Mutations in an antibody Fv modelled against ferrous iron transport protein A

The target was ferrous iron transport protein A from Chloroflexales: MTAPRIPLSDVPVGQSATIITLGVVGPLRRRLLALGLIPGETLTVTRVAPLGDPLEIELKGYRLSLRKADAGQILVSG

The starting Fv, with its heavy chain (HC) and light chain (LC) each numbered sequentially: VH: DVQLQESGPSLVKPSQTLSLTCSVTGDSNSEEAWSWIRKFPGNRLEYMGYVEDDGSTQYNPSLKSRISITRDTSKNQYYLDLNSVTTEDTATYYCANENGEYWGQGTLVTVSA VL: DIVLTQSPATLSVTPGNSVSLSCRASQSIKFFLHWYQQKSHESPRLLIKYSTSLGSGIPSRFRGRGRGTRFRLSINSVETEDFGMYFCQQLKSDSFTFGGGTKLEIK

This is the structural model for those sequences.
């Protein structure tokens, strides 16, 4: 049985999830990998801006803002 | 845009196998999982199970002895077989993608002698 | 098996007023809960994913909240097209159980 795969954009504020895949490409993908957003790492969604975009995550003490569209391409398990 | 449509018989006799097809068109993701759900008279919904890309299945434990969900990737079709039906299996049957974003229109199946 | 109890069974409201629907799980399901709307002779429509995430094309007057065992769906300023059935569904266990539904009807 495989844990459910959900878009990072669907994880509620205050919840943690583990990265399964990064569906982003190009310079954004390289930046995220360099910051440690790699499969198997756990992140926490800490905040969502008032209009629902962008969202803020925390990983290993870093805080990072992601657009909802980009977060929607990152699959996690919660 | 993904569209789903259920097809199959509307009447099935008790003890027979209920067999339905879900046809998927549009921009489907080949890594999706596809589900069957049914709605009984009286507005009760029951999740039946799903099949993944690779053919892996997960079934509602209450149905596990009677249910089979399969796929034909080349036709983009998914199938439900429910064995040994009784009148209690009378319901509207829906196919949907796993996260519930896309649903078929539903097909009423009546189990009656 | 995880039981979802929806309350009230029926909720009468005048268009323009706001309502809140309840879904309670028999054990913790974290945030693994969806909300659906189903009108007569239509298929279910996904409103809220994973407790709080608005479904595609769903108006912002719908809002989900809750975690663990207690969840709510709020509809701000109910419109005439909102009347119908509302179901919650848990995605924590393999049975993916639905609640019994709340009927939202015109007062």
């Amino acid at each position: 049985m495989t844990a459910p795969r959900i878009p990072l954009s669907d994880v509620p504020v205050g919840q943690s999830a583990t990265i399964i895949t990064l569906g982003v490409v190009g310079p954004l993908r390289r930046r995220l990998l360099a910051l440690g957003l790699i499969p198997g790492e756990t992140l926490t969604v800490t905040r969502v801006a008032p209009l629902g975009d962008p969202l803020e995550i925390e990983l290993k003490g870093y805080r990072l803002s992601l657009r909802k569209a980009d977060a929607g391409q990152i699959l996690v398990s919660g | 845009d993904v569209q789903l449509q259920e097809s199959g018989p509307s009447l099935v006799k008790p003890s027979q196998t209920l067999s339905l097809t879900c046809s998927v068109t549009g921009d489907s993701n080949s890594e999706e999982a596809w589900s069957w759900i049914r709605k009984f008279p009286g507005n009760r919904l029951e999740y039946m199970g799903y099949v993944e890309d690779d053919g892996s299945t997960q079934y509602n434990p209450s149905l596990k002895s009677r249910i089979s969900i399969t796929r034909d990737t080349s036709k983009n079709q998914y199938y439900l077989d429910l064995n040994s039906v009784t009148t209690e299996d009378t319901a509207t049957y829906y196919c949907a993608n796993e996260n519930g974003e896309y649903w078929g229109q539903g097909t009423l199946v009546t189990v009656s002698a | 098996d995880i039981v979802l109890t929806q309350s009230p069974a029926t909720l009468s409201v005048t268009p323009g007023n706001s309502v809140s629907l309840s879904c309670r799980a028999s054990q913790s399901i974290k945030f693994f809960l969806h909300w659906y709307q189903q009108k007569s002779h239509e298929s279910p429509r996904l409103l809220i994913k994973y407790s709080t995430s608005l479904g595609s094309g769903i108006p912002s007057r719908f809002r989900g909240r809750g975690r663990g065992t207690r969840f709510r769906l709020s509809i701000n300023s109910v419109e005439t097209e909102d009347f119908g059935m509302y179901f919650c569904q848990q995605l924590k266990s393999d049975s993916f159980t639905f609640g019994g539904g709340t009927k939202l009807e015109i007062k």

All structures and changes in binding described here came from computation, not from measurement.

Step 1. LC F31L/K49R altered two contact residues. F31, in CDR-L1, lay against target I6, P12 and Q15, while the framework residue K49 formed a salt bridge with target D10. The modelled interface deteriorated, and the starting design remained the parent. The variant could not be placed on the target with confidence, so its contacts were unknown. Leucine lacks the broad face of an aromatic ring, and arginine carries its charge on a bulkier group than lysine does. Either difference could have spoiled the fit.

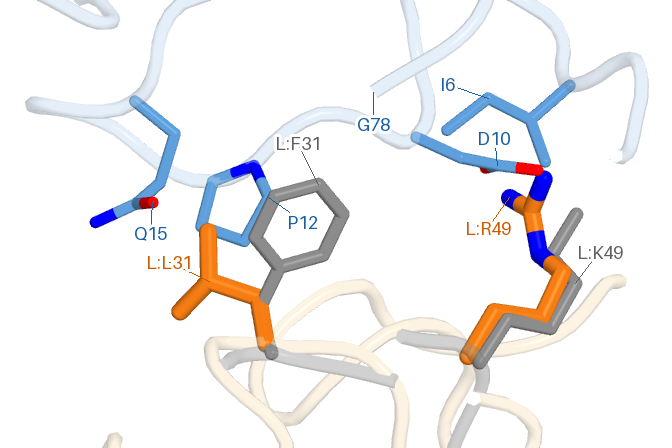
LC F31L/K49R overlaid on the parent's pose near target I6, D10, P12 and Q15, with old side chains in gray, new ones in orange and target residues in blue. Here and below, any dashes link polar atoms that lie close in one sampled model; the description keeps to bonds found in a majority of the models.

Step 2. HC Q58G was combined with LC S53K/D94K. HC Q58 grazed target M1, LC S53 in CDR-L2 rested on target D10 and hydrogen-bonded to it, and LC D94 in CDR-L3 lay against target M1. Predicted binding was essentially unchanged, and the parent was kept. K53 still leaned on D10 but made its hydrogen bond to the backbone of target S9. K94 met target T2, and G58 had no persistent contact. The variant seemed to have traded contacts for others of similar worth, and the lysine beside D10 formed no salt bridge.

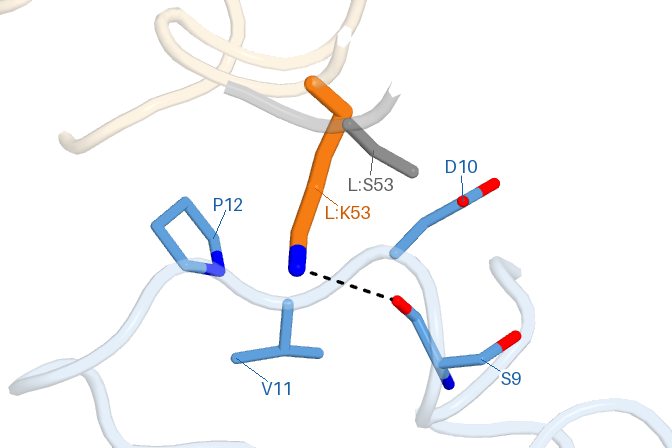
LC S53K beside target S9, D10, V11 and P12.

Step 3. HC N29V/Y50Q changed one residue in CDR-H1 and one in CDR-H2, neither of which was in steady contact with the target. The pair was predicted to improve binding, and this variant became the parent. V29 and Q50 also stayed clear of the target, so the contacts offered no explanation. An indirect effect on the shape of the heavy-chain loops was possible, but could not be assigned to either mutation.

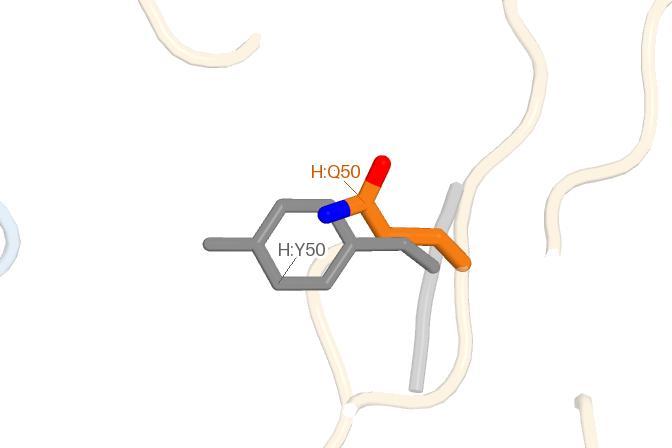
HC Y50Q, with no target residue near enough to be drawn.

Step 4. HC S30T/E32Q, both in CDR-H1, accompanied LC D94K. In the new parent none of the three original residues, D94 included, held a lasting contact with the target. The variant was superior by the score, and all three mutations were carried forward. The replacements made no lasting contacts either. Two negative charges had gone and a positive one had arrived, which might have suited a site containing target D10, although no direct interaction supported that idea.

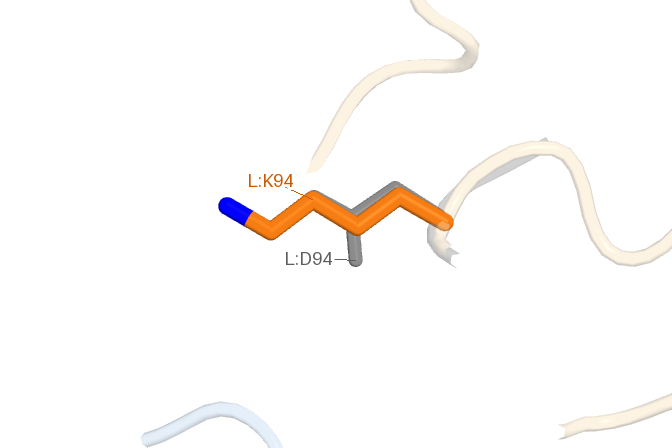
LC D94K, with no target residue within drawing range.

Step 5. HC E31I and LC S53I put isoleucine at two polar positions. E31 had no regular partner on the target, whereas S53 both touched target D10 and hydrogen-bonded to it. The mutations were predicted to impair binding and were dropped. I53 stayed against D10 without the hydrogen bond, and the neighbouring LC T52 lost its contact with target P12. HC I31 remained out of contact. A likely cost was the placement of a branched hydrocarbon beside a carboxylate that had previously had a hydroxyl partner.

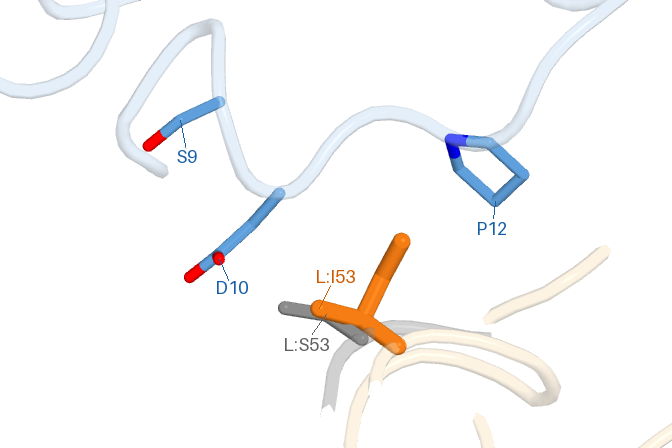
LC S53I near target S9, D10 and P12.

Step 6. LC F31Q/T52N replaced two residues that shared target P12. The ring of F31 covered it together with target I6 and Q15, and T52 met it from CDR-L2. The modelled interface deteriorated sharply, and the parent stood. No reliable binding pose emerged. Proline and isoleucine offer nonpolar surfaces, and two amide side chains were probably poor substitutes for the aromatic ring and the threonine that had lain against them.

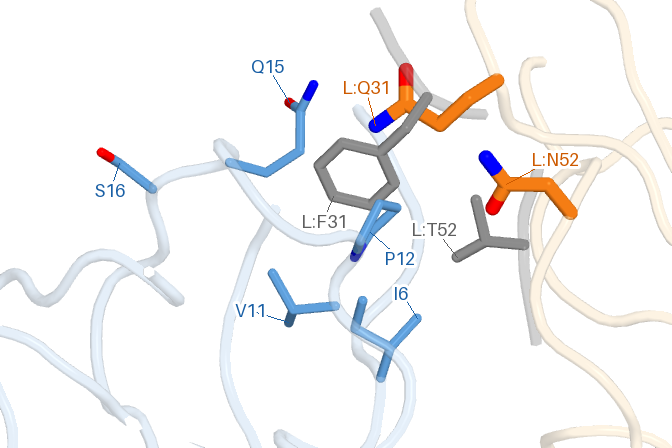
LC F31Q/T52N with target I6, V11, P12, Q15 and S16.

Step 7. LC K30D/F31Y/F32H rewrote three consecutive positions of CDR-L1. K30 hydrogen-bonded to the backbone of target G78, F31 occupied the patch formed by target I6, P12 and Q15, and F32 lay against G78. By the score this variant was far inferior, and it was discarded. Its position on the target was too uncertain for contacts to be read. An aspartate side chain cannot ordinarily donate a hydrogen bond as lysine can, and both new rings were more polar than phenylalanine. With all three changed together, the result did not show whether tyrosine alone would have been tolerated at position 31.

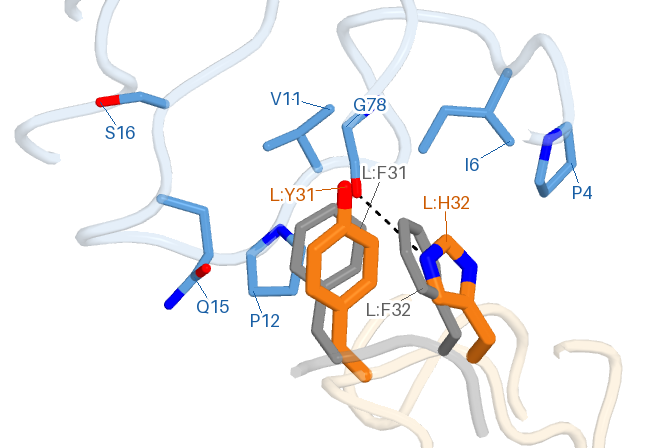
LC F31Y/F32H among target P4, I6, P12, Q15 and G78.

Step 8. LC K49N/Y50F/T52Y acted on CDR-L2 and the framework just before it. K49 paired with the charge of target D10, Y50 lay across target I6 and D10, and T52 touched target P12. A large loss of binding was predicted, and none of the mutations was retained. Again the model gave no dependable pose. Asparagine could not maintain the salt bridge, phenylalanine removed a hydroxyl from a residue bordering D10, and tyrosine may have been too large for the space beside P12. Their separate contributions were unresolved.

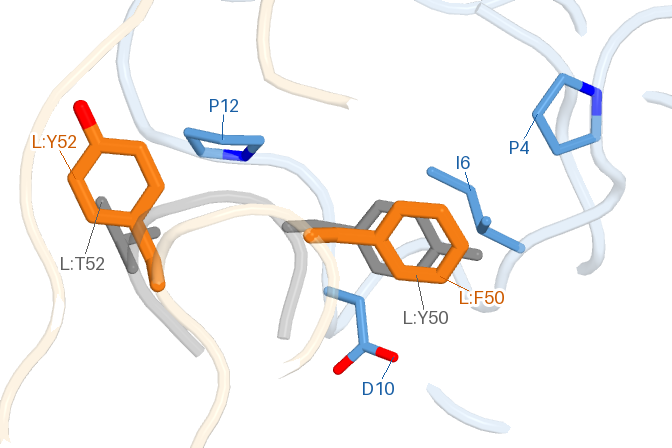
LC Y50F/T52Y near target P4, I6, D10 and P12.

Step 9. HC Q58G returned, this time with LC F32L. Q58 had no stable contact in this parent, and F32 rested on target G78. The modelled interface improved, making this variant the new parent. L32 lightly touched target P4 and I6 instead of G78, while G58 brushed target M1. The adjacent LC F31 extended its contacts to target V11. Smaller side chains may have let the target settle more closely against F31, though either mutation could have been responsible.

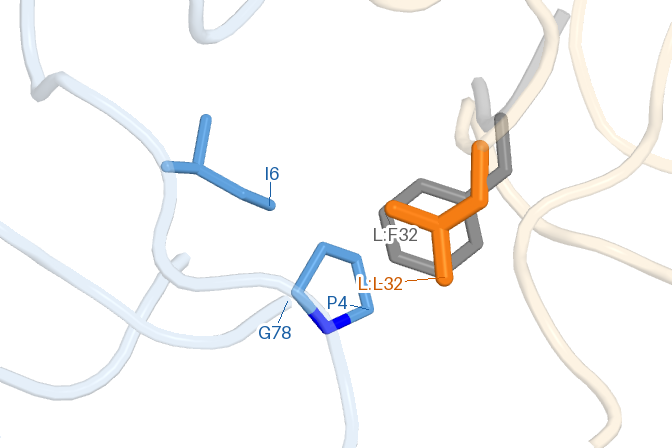
LC F32L with target P4, I6 and G78.

Step 10. HC E31S/W34F/E52G made three side chains smaller. E31 and W34, in CDR-H1, had no sustained contact with the target, and E52, in CDR-H2, made only glancing contact with target M1, T2 and R5. Predicted binding improved, and the three mutations passed into the parent. None of the new residues engaged the target steadily, but HC Q50, introduced in step 3, now lay against M1. The trimming plausibly made room for the target's N-terminal segment. Although E52 had been close to an arginine, it had formed no salt bridge and so perhaps had little to contribute.

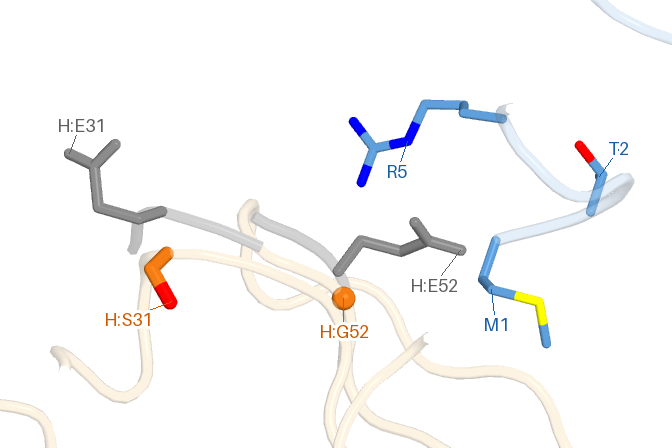
HC E52G/E31S near target M1, T2 and R5.

Step 11. HC D53E and LC K49S each altered one partner in a salt bridge: D53, in CDR-H2, paired with target R5, and K49 with target D10. The combination was predicted to impair binding severely, so the parent was kept. E53 preserved the bridge to R5, but S49 only just reached D10, and LC K30 no longer lay against target G78. The short, neutral serine was the likelier cause, since it left D10 without its counter-charge. The longer acid at HC position 53 might also have shifted the target.

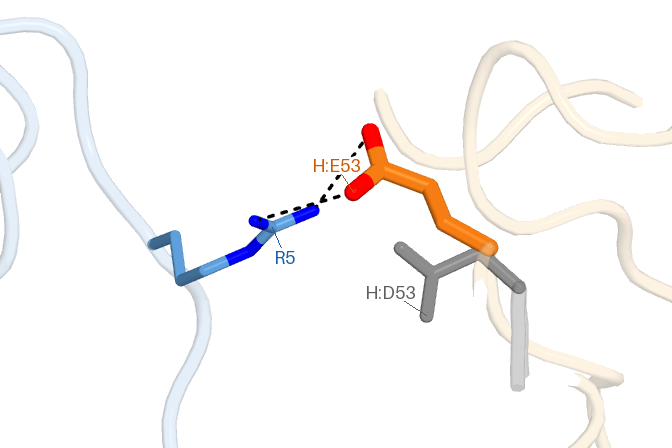
HC D53E and target R5.

Step 12. LC F31Q/S53F/K94S involved all three light-chain CDRs. F31 by now touched target I6, V11, P12, Q15 and G78, S53 was hydrogen-bonded to target D10, and K94 skimmed target M1. The variant proved much inferior by the score and was set aside. As in step 6, which also contained F31Q, no trustworthy pose was obtained. Losing the ring from its largely nonpolar patch probably mattered, and the bulky F53 had no hydroxyl to offer D10.

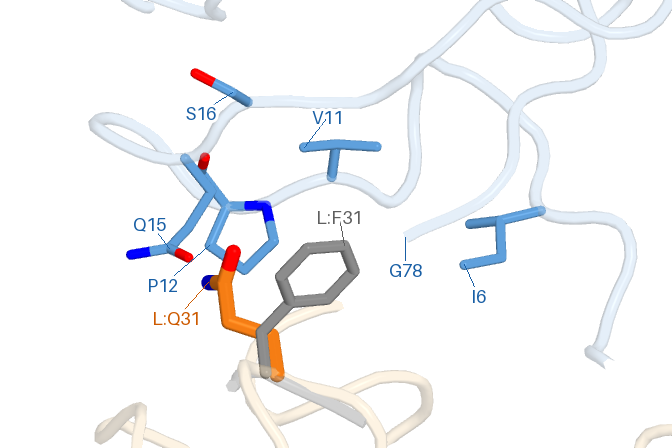
LC F31Q overlaid on the parent's pose among target I6, V11, P12, Q15 and G78.

Step 13. HC G58M was paired with LC F96H in CDR-L3. G58 made slight contact with target M1, and F96 with target M1 and T2. The modelled interface deteriorated, leaving the parent in place. M58 packed against T2, but H96 had no steady contact, HC Q50 lost M1, and HC E98 in CDR-H3 lost its salt bridge with target R5. The methionine or the more polar ring may have displaced the target's N-terminal segment, so that the new contact came at the expense of more useful ones.

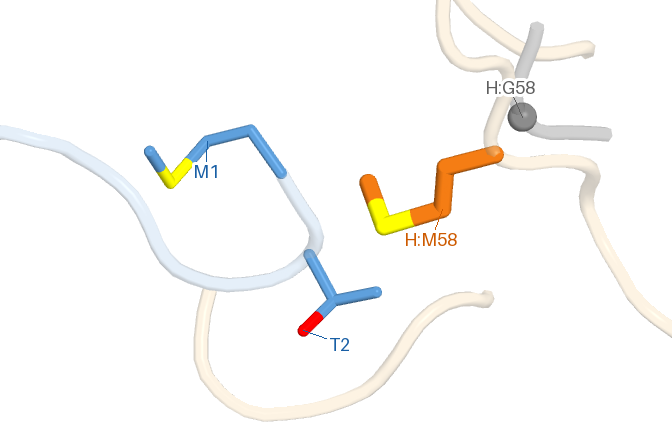
HC G58M beside target M1 and T2.

Step 14. HC G58S was combined with LC L32F/K94R, which restored the original phenylalanine at position 32. HC G58 and LC K94 both brushed target M1, and LC L32 lightly met target P4 and I6. Predicted binding fell steeply, and the mutations were not adopted. F32 returned to target G78, while LC K30 ceased to pack there, and neither S58 nor R94 held a contact. The HC Q50 contact with M1 and the HC E98 bridge to target R5 disappeared again. The ring may have competed with K30 for space. This largely reversed step 9, but likewise changed positions 32 and 58 together.

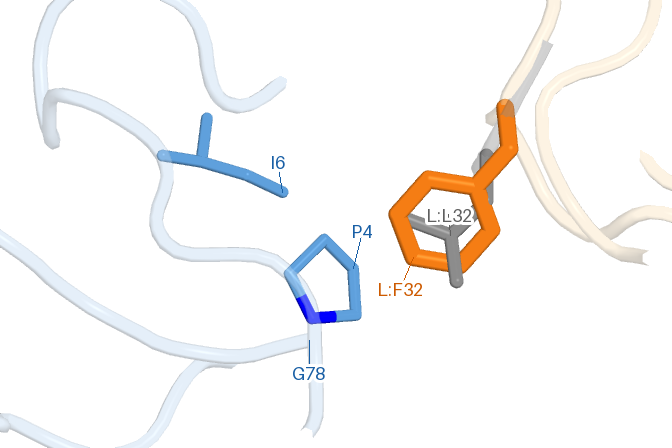
LC L32F with target P4, I6 and G78.

Step 15. HC G58N and LC F96Q placed amides where the glycine had grazed target M1 and the phenylalanine had grazed target M1 and T2. The result was inferior by the score, and the parent was retained. Neither amide found a lasting partner on the target. As in step 13, even light contacts at these positions appeared to be worth keeping, whether through the space left by glycine, the nonpolar ring, or both.

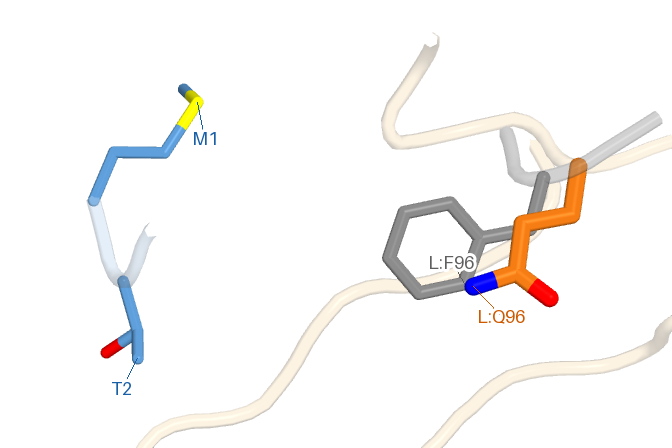
LC F96Q near target M1 and T2.

The best design overall was the one reached in step 10. It carried HC N29V/S30T/E31S/E32Q/W34F/Y50Q/E52G/Q58G and LC F32L/D94K, had a confidently modelled interface, and was predicted to bind far better than the starting Fv.

Its sequence was: VH: DVQLQESGPSLVKPSQTLSLTCSVTGDSVTSQAFSWIRKFPGNRLEYMGQVGDDGSTGYNPSLKSRISITRDTSKNQYYLDLNSVTTEDTATYYCANENGEYWGQGTLVTVSA VL: DIVLTQSPATLSVTPGNSVSLSCRASQSIKFLLHWYQQKSHESPRLLIKYSTSLGSGIPSRFRGRGRGTRFRLSINSVETEDFGMYFCQQLKSKSFTFGGGTKLEIK

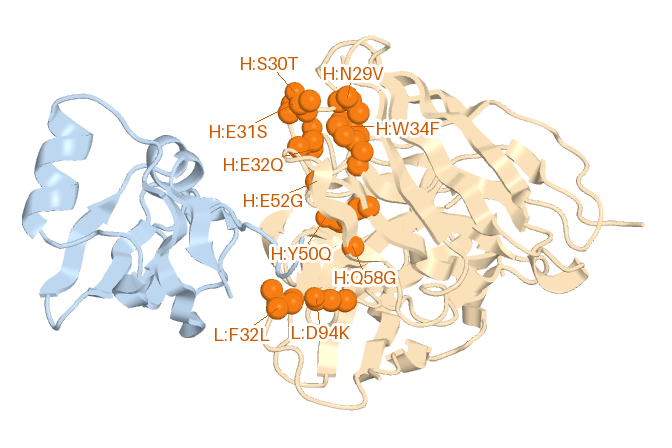
The final complex, with the target in pale blue, the Fv in pale orange and the side chains that differ from the start as orange spheres.

The predictions favored keeping the light-chain core of the interface. LC F31 supplied a nonpolar ring for target I6, V11, P12, Q15 and G78, beside the hydrogen bond from LC K30 to the G78 backbone. Target D10 was met by a positive charge at LC K49, a small hydrogen-bonding side chain at LC S53 and the aromatic LC Y50, which also covered target P4 and I6. LC T52 rested on target P12 and LC L91 on target P4. On the heavy chain, the acids HC D53 and E98 paired with target R5, and HC Q50 lay against target M1.

Around that core the predictions favored less bulk, with leucine at LC 32 and glycine at HC 52 and 58, and retention of LC F96. They disfavored variants that replaced LC F31 or K49, put a hydrophobic residue at LC 53, made LC 96 polar or restored a side chain at HC 58. Because every step changed several residues, these preferences applied to combinations, and no single mutation was shown to be decisive.